The target was the putative DNA replication protein DnaD.

Target sequence: MTEGKVNRSMSVIKNLIEQLNDSEEAIGFPKSLLKNYIKIGIKPNEWSLYCLIETLQKEGKEVPHQSELAEMLDMSTRNVQVMIADLKNKGLLETKVIKRENRTIYNFKPMIDMANRYEQLTS

Starting minibinder sequence: SKEEEIKNIIEIYKANPYLRKYAKEAKKAIKEGKSDDEVIQLIIGQLEEAVKYFKENAKKFGDPKAPFKERFQGLLLPLHLKHILFILLRLVQ

Here is the predicted structure of the unmutated complex.
């Protein structure tokens, strides 16, 4: 690409980003994670799962069972299970089962910490 | 590499029902032998269309009476779009 085309492309991209900035306030999620999640090993569908679960937890709602999460994401229950296992195996998610309440608490702090470290090392 | 990041963008497109059609178009351009720069320009145009669609439909996605799945896309779609835009910003630098 010529230098003039690069400058126009950058201007268009930056304008589009600005048009979307209002949506960040809906969740309050770390910019380091938004910018970098692919680079720290989170797959796009795993990102969708994170956004769903974290939205529910930040709103003080119980996270439903995996079959209901799957229905909300338009995925199979097995796919949700595989994604949760993948995130845990990568050290990006910790879970705690509250057996008395038959529910699971999802701790995404390791994921956020990894995204912050990645941004510090690359910015 | 440009090729690796284009593959990442295509995987993001596939993960969102509103963006899947763009994955097909980008793959077709690659199969037809378009250069990485030509594919990047195609993707920029796709994102212009997608952002416009999102903003024109923002009230529908934000409607508290809409099914949860649709309201969730009001959050998820702009996040997917924004991530792609950050990838593109790195590519055109």

Nothing was measured; all structures and outcomes below were computational predictions.

## Round 1

The Glu11Ile/Lys69Met/Phe72Ile variant, set against the starting design, was a weaker predicted binder and was dropped. In binder helix 4, Phe72 had rested against target Cys51 and Leu52, whereas the smaller isoleucine kept only Leu52. Met69 gained contact with target Met72, and position 11 stayed peripheral. Losing the ring may have hurt, though its effect was not isolated.

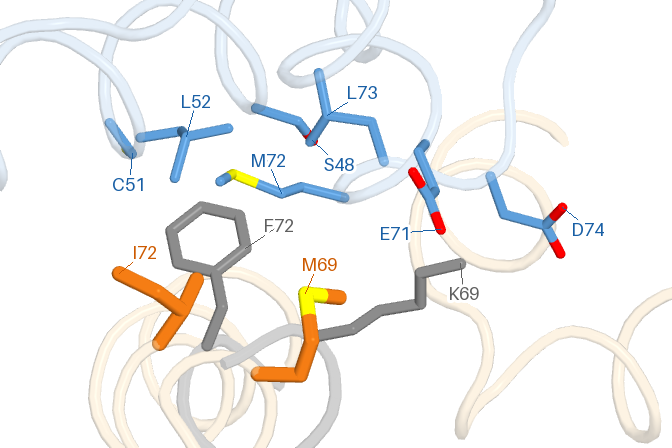
Phe72Ile and Lys69Met near target Cys51, Leu52 and Met72, with old side chains gray, new ones orange and target residues blue. Only one of the repeated predictions is pictured each time, with dashes for its possible hydrogen bonds; only those that persist from model to model count as bonds in the text.

## Round 2

Introducing Lys55Arg gave no real shift in predicted binding, so lysine stayed. From binder helix 3, both long, positive side chains lay against target Gln19 and hydrogen-bonded to its backbone.

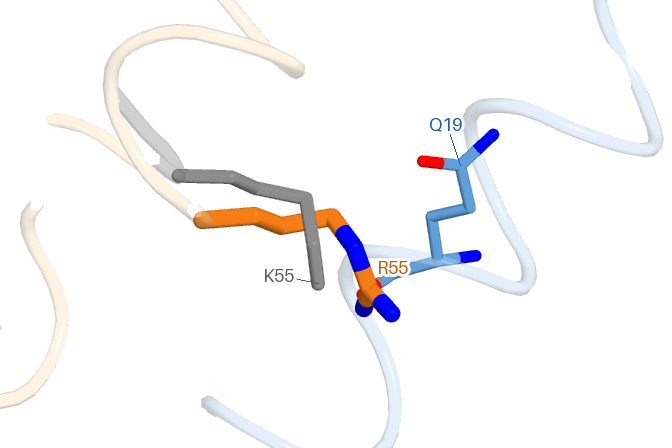
Lys55Arg beside target Gln19.

## Round 3

The binder was modified through Leu47Ile, Glu48Gln and Phe68Arg, and its predicted affinity rose, making this the running best. In helix 3, Ile47 still only grazed target Leu16, while Gln48 kept contact with target Val12 and Leu16. In helix 4, Arg68 held target Met72 but lost Leu52. Elsewhere, binder His83 gained a hydrogen bond to the backbone of target Lys35. Removing a charge beside hydrophobic residues at position 48 plausibly helped, but no mutation could be credited alone.

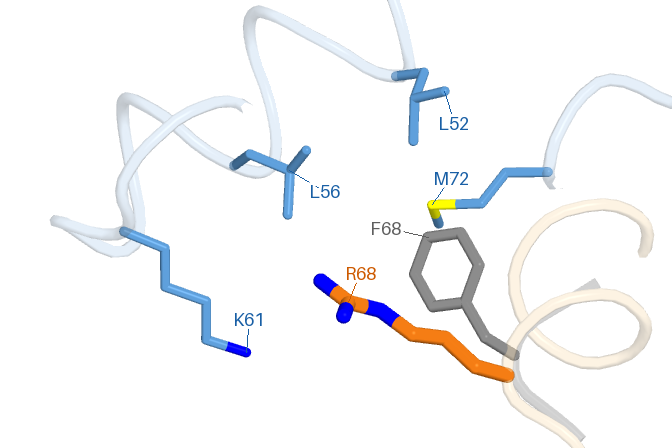
Phe68Arg near target Leu52, Leu56, Lys61 and Met72.

## Round 4

All told, the Phe54Tyr/Phe72Met/Leu85Gln variant was predicted to bind more weakly and was set aside. Leu85, in binder helix 4, had covered target Ile13, Leu16 and Ile17. Glutamine hydrogen-bonded to the Leu16 backbone but lost Ile13, and its amide probably suited this hydrophobic patch poorly. Met72 traded target Cys51 and Leu73 for the target's own Met72, and Tyr54 kept target Leu20 but lost Ser23, so the cause remained uncertain.

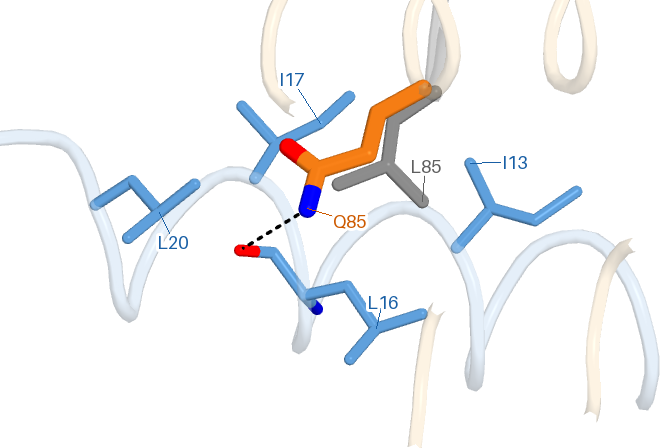
Leu85Gln near target Ile13, Leu16, Ile17 and Leu20.

## Round 5

The binder bearing Pro78Lys was modelled to engage the target more tightly than the running best, and replaced it. Proline in helix 4 had hardly reached target Leu20, whereas lysine lay against it. Binder Lys69 and Gln73 also gained hydrogen bonds to the backbones of target Glu71 and Met72, respectively. The benefit may have come from lysine's long aliphatic stem, from removing a helix-disrupting proline, or both.

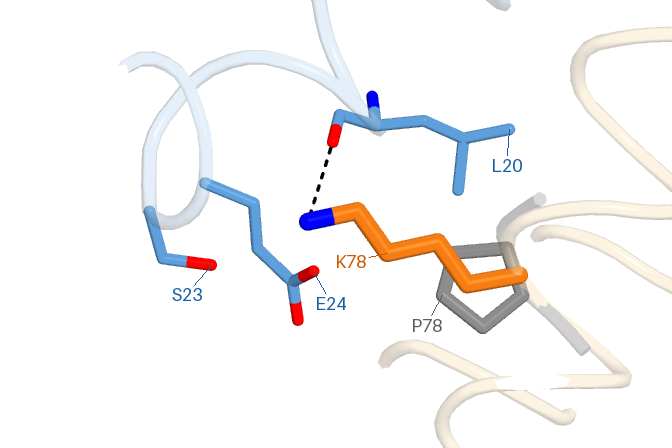
Pro78Lys near target Leu20, Ser23 and Glu24.

## Round 6

With Phe54Tyr, Arg68Phe and Phe86Tyr introduced, the prediction was tighter binding, and all three were carried forward. Arg68 had reached only target Met72; the restored phenylalanine also covered Leu52, Thr55 and Leu56. Tyr54 stayed on target Leu20, and Tyr86 in helix 4 kept target Ile17 and Lys35 but lost Leu34. A ring at 68 filling a largely hydrophobic patch was a plausible explanation, although the tyrosines may have contributed.

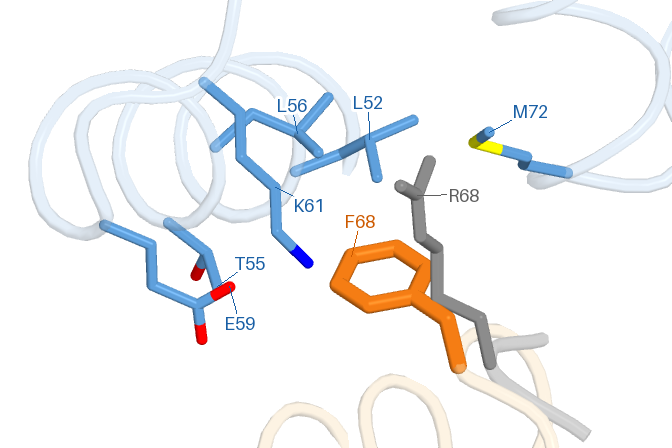
Arg68Phe near target Leu52, Thr55, Leu56 and Met72.

## Round 7

The Asn8Asp/Lys82Ile/His83Thr variant, set against the running best, was a roughly equivalent predicted binder and was not kept. Asp8 in helix 1 added a salt bridge to target Lys39. In helix 4, Ile82 gave up lysine's hydrogen bond to target Asn21 and salt bridge to Glu25, while Thr83 lost target Lys35 and Ile38 but hydrogen-bonded to the Leu34 backbone. Gains and losses may have cancelled.

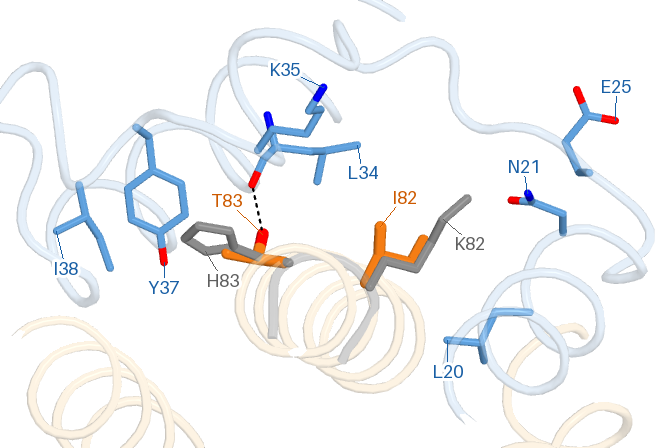
His83Thr and Lys82Ile near target Asn21, Glu25, Leu34 and Tyr37.

## Round 8

Introducing Gln48Asn, Lys69Arg and Leu81Tyr gave a decline in predicted binding, and the running best stood. Lys69 had touched target Met72, hydrogen-bonded to the Glu71 backbone and paired with Asp74; arginine, despite its equal charge, held none of these firmly. The shorter Asn48 lost target Val12, and position 81 still only brushed target Leu20. The losses at 48 or 69 could each have mattered.

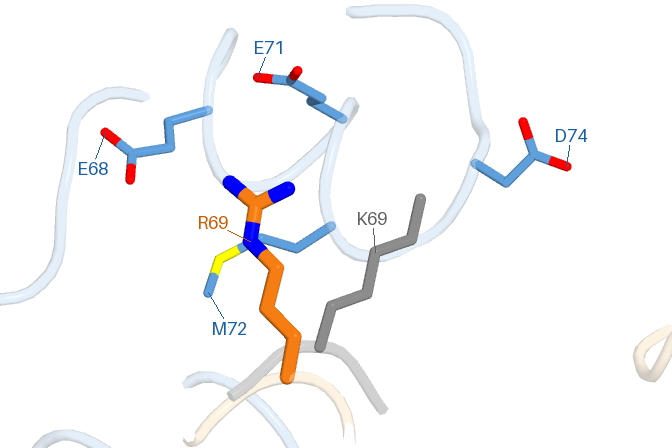
Lys69Arg near target Glu71, Met72 and Asp74.

## Round 9

The binder was modified through Glu5Leu, Leu76Lys and Arg90Lys, and its computed affinity fell sharply, so the variant was discarded. Leu76 in helix 4 had sat against target Ser48 and Cys51, while lysine made only glancing contacts, perhaps because its charge was costly to bury. Leu5 in helix 1 lost the salt bridge to target Lys39. Lys90 eased a like-charge approach to that same residue, without rescuing the variant.

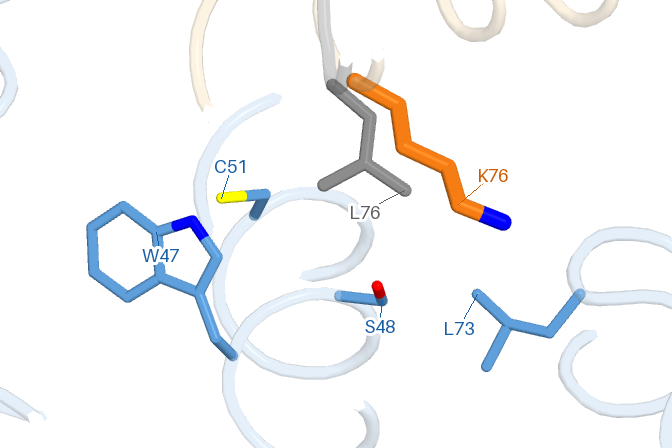
Leu76Lys near target Ser48, Cys51 and Leu73.

## Round 10

All told, the Leu85Ile variant was predicted to bind about as before, and leucine was retained. Isoleucine kept target Leu16 and Ile17 but lost Ile13, suggesting that this patch tolerated a differently branched hydrophobic side chain.

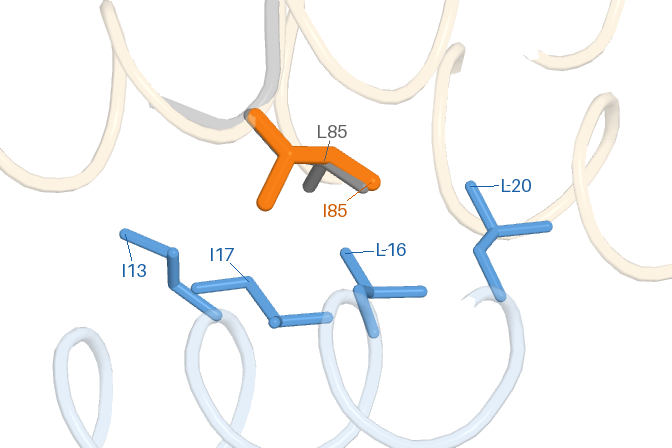
Leu85Ile near target Ile13, Leu16 and Ile17.

## Round 11

The binder bearing Val92Ala was modelled to engage the target about as tightly as the running best, which stayed. At the end of helix 4, valine had touched target Ser9, Met10 and Ile13, and alanine reached only Met10. The lost contacts apparently contributed little.

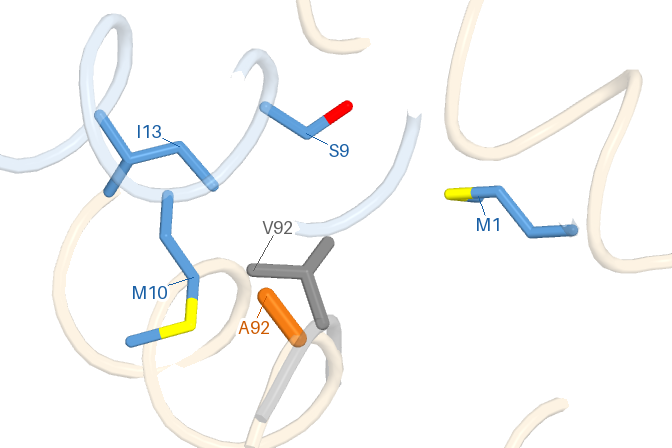
Val92Ala near target Ser9, Met10 and Ile13.

## Round 12

With Leu85Phe introduced, predicted binding held roughly steady, and the mutation was not adopted. The ring kept target Leu16 and Ile17 and exchanged Ile13 for Leu20. This hydrophobic surface seemed to accept extra bulk without rewarding it.

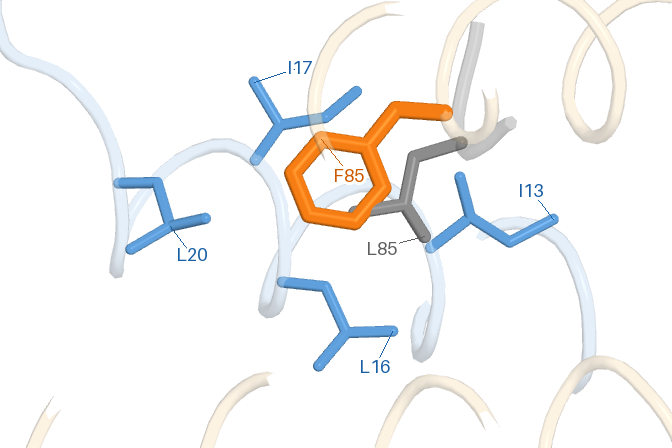
Leu85Phe near target Ile13, Leu16, Ile17 and Leu20.

## Round 13

The Asp37Gly/Phe68Ser/Leu81His variant, set against the running best, was a much weaker predicted binder and was dropped. Small, polar Ser68 lost target Leu52, Thr55 and Leu56 and scarcely reached Met72, probably leaving that patch uncovered. Gly37 lost a marginal contact with target Met1 and may have loosened binder helix 3. His81 settled against target Leu20, but any benefit was outweighed.

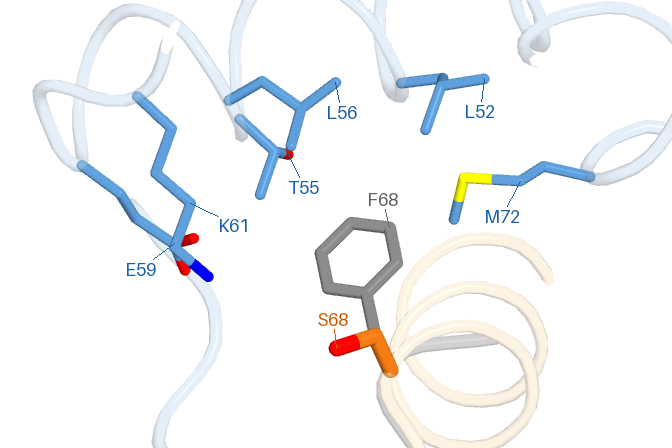
Phe68Ser near target Leu52, Thr55, Leu56 and Met72.

## Round 14

Introducing Ala15Leu, Phe68Leu and Leu76Tyr gave a steep decline in predicted binding, and none was kept. Leu68 retained only target Met72, the bulkier Tyr76 exchanged target Cys51 for Leu73, and Leu15 in helix 1 added target Asn45 to Pro44. Arg68 had been similarly limited in an improved design, so lost contacts at 68 might not explain the whole drop; a poor fit at 76 was also plausible.

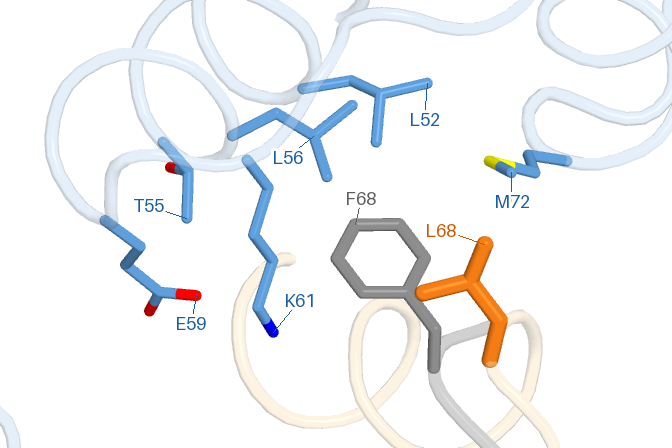
Phe68Leu near target Leu52, Thr55, Leu56 and Met72.

## Round 15

The binder was modified through Ile47Leu, Gln73Phe and Leu76Thr, and its predicted affinity fell greatly, leaving the running best unchanged. The shorter, more polar Thr76 lost target Ser48 and only skimmed Cys51. Phe73 lost glutamine's faint contact with target Met72, and position 47 remained marginal. An underfilled site at 76 was a likely contributor, though it was not tested alone.

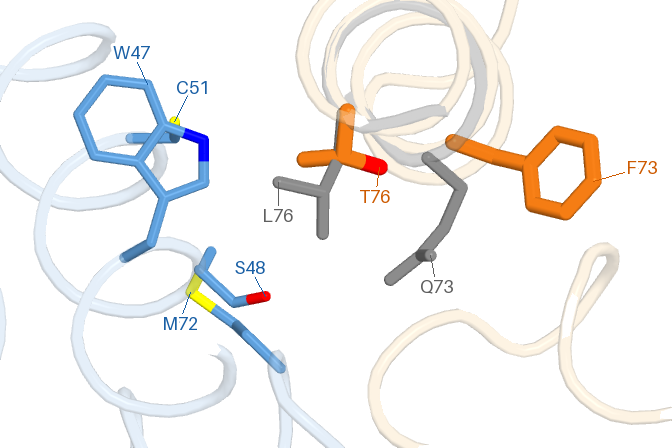
Leu76Thr and Gln73Phe near target Ser48, Cys51 and Met72.

## Round 16

All told, the Glu11Asp/Leu79Trp/Leu85Met variant was predicted to bind far more weakly and was rejected. Leu79 in helix 4 had nestled against target Leu34 and Trp47; tryptophan met Phe29 instead, perhaps being too large for the original site. Met85 kept leucine's contacts and added target Leu20, and Asp11 stayed peripheral, making position 79 the likeliest, though unproven, cause.

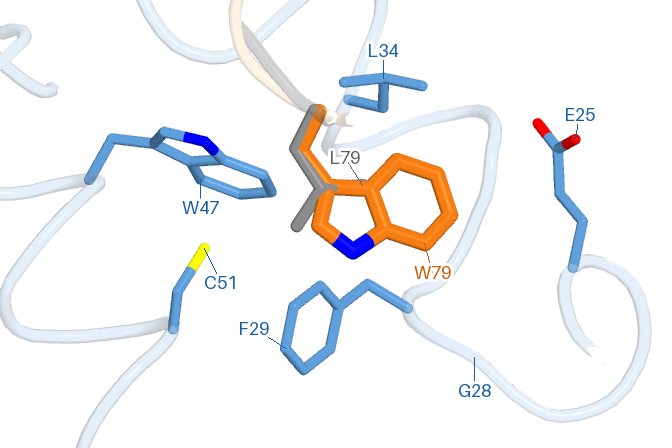
Leu79Trp near target Phe29, Leu34 and Trp47.

## Overall best

The best design came from round 6 and was predicted to bind far better than the start, with a confidently modelled interface. It carried Leu47Ile, Glu48Gln, Phe54Tyr, Pro78Lys and Phe86Tyr, with Phe68 restored.

Final sequence: SKEEEIKNIIEIYKANPYLRKYAKEAKKAIKEGKSDDEVIQLIIGQIQEAVKYYKENAKKFGDPKAPFKERFQGLLLKLHLKHILYILLRLVQ

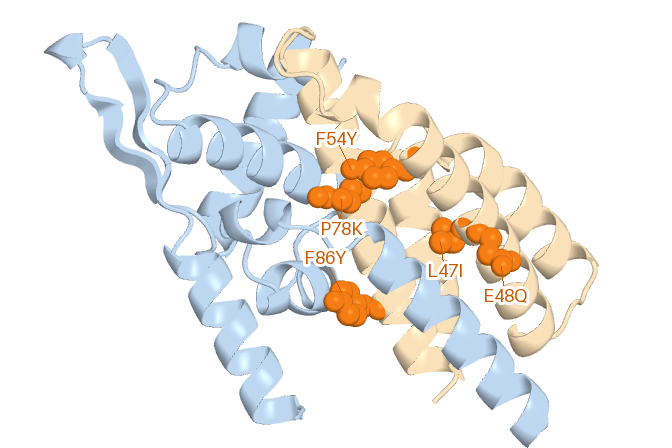
The final complex, with the target pale blue, the binder pale orange and side chains differing from the start as orange spheres.

## What the predictions favored

Binder helix 4 carried most of the interface, supported by helices 1 and 3. The predictions favored phenylalanine at binder positions 68 and 72, around target Leu52, and leucine at 76 and 79, against target Ser48, Cys51, Leu34 and Trp47. They also leaned toward binder Lys69 near target Asp74 and neutral Gln48 beside target Val12 and Leu16. All these preferences were inferred from combined mutations. Only lysine in place of proline at binder position 78 improved predicted binding by itself.

Binder position 85 accepted leucine, isoleucine or phenylalanine, and 92 accepted alanine. Judging from the variants predicted to be weaker, the choices to avoid in the binder were serine or leucine at 68, loss of the ring at 72, charged, small polar or aromatic residues at 76, tryptophan at 79, a polar amide at 85, and proline at 78.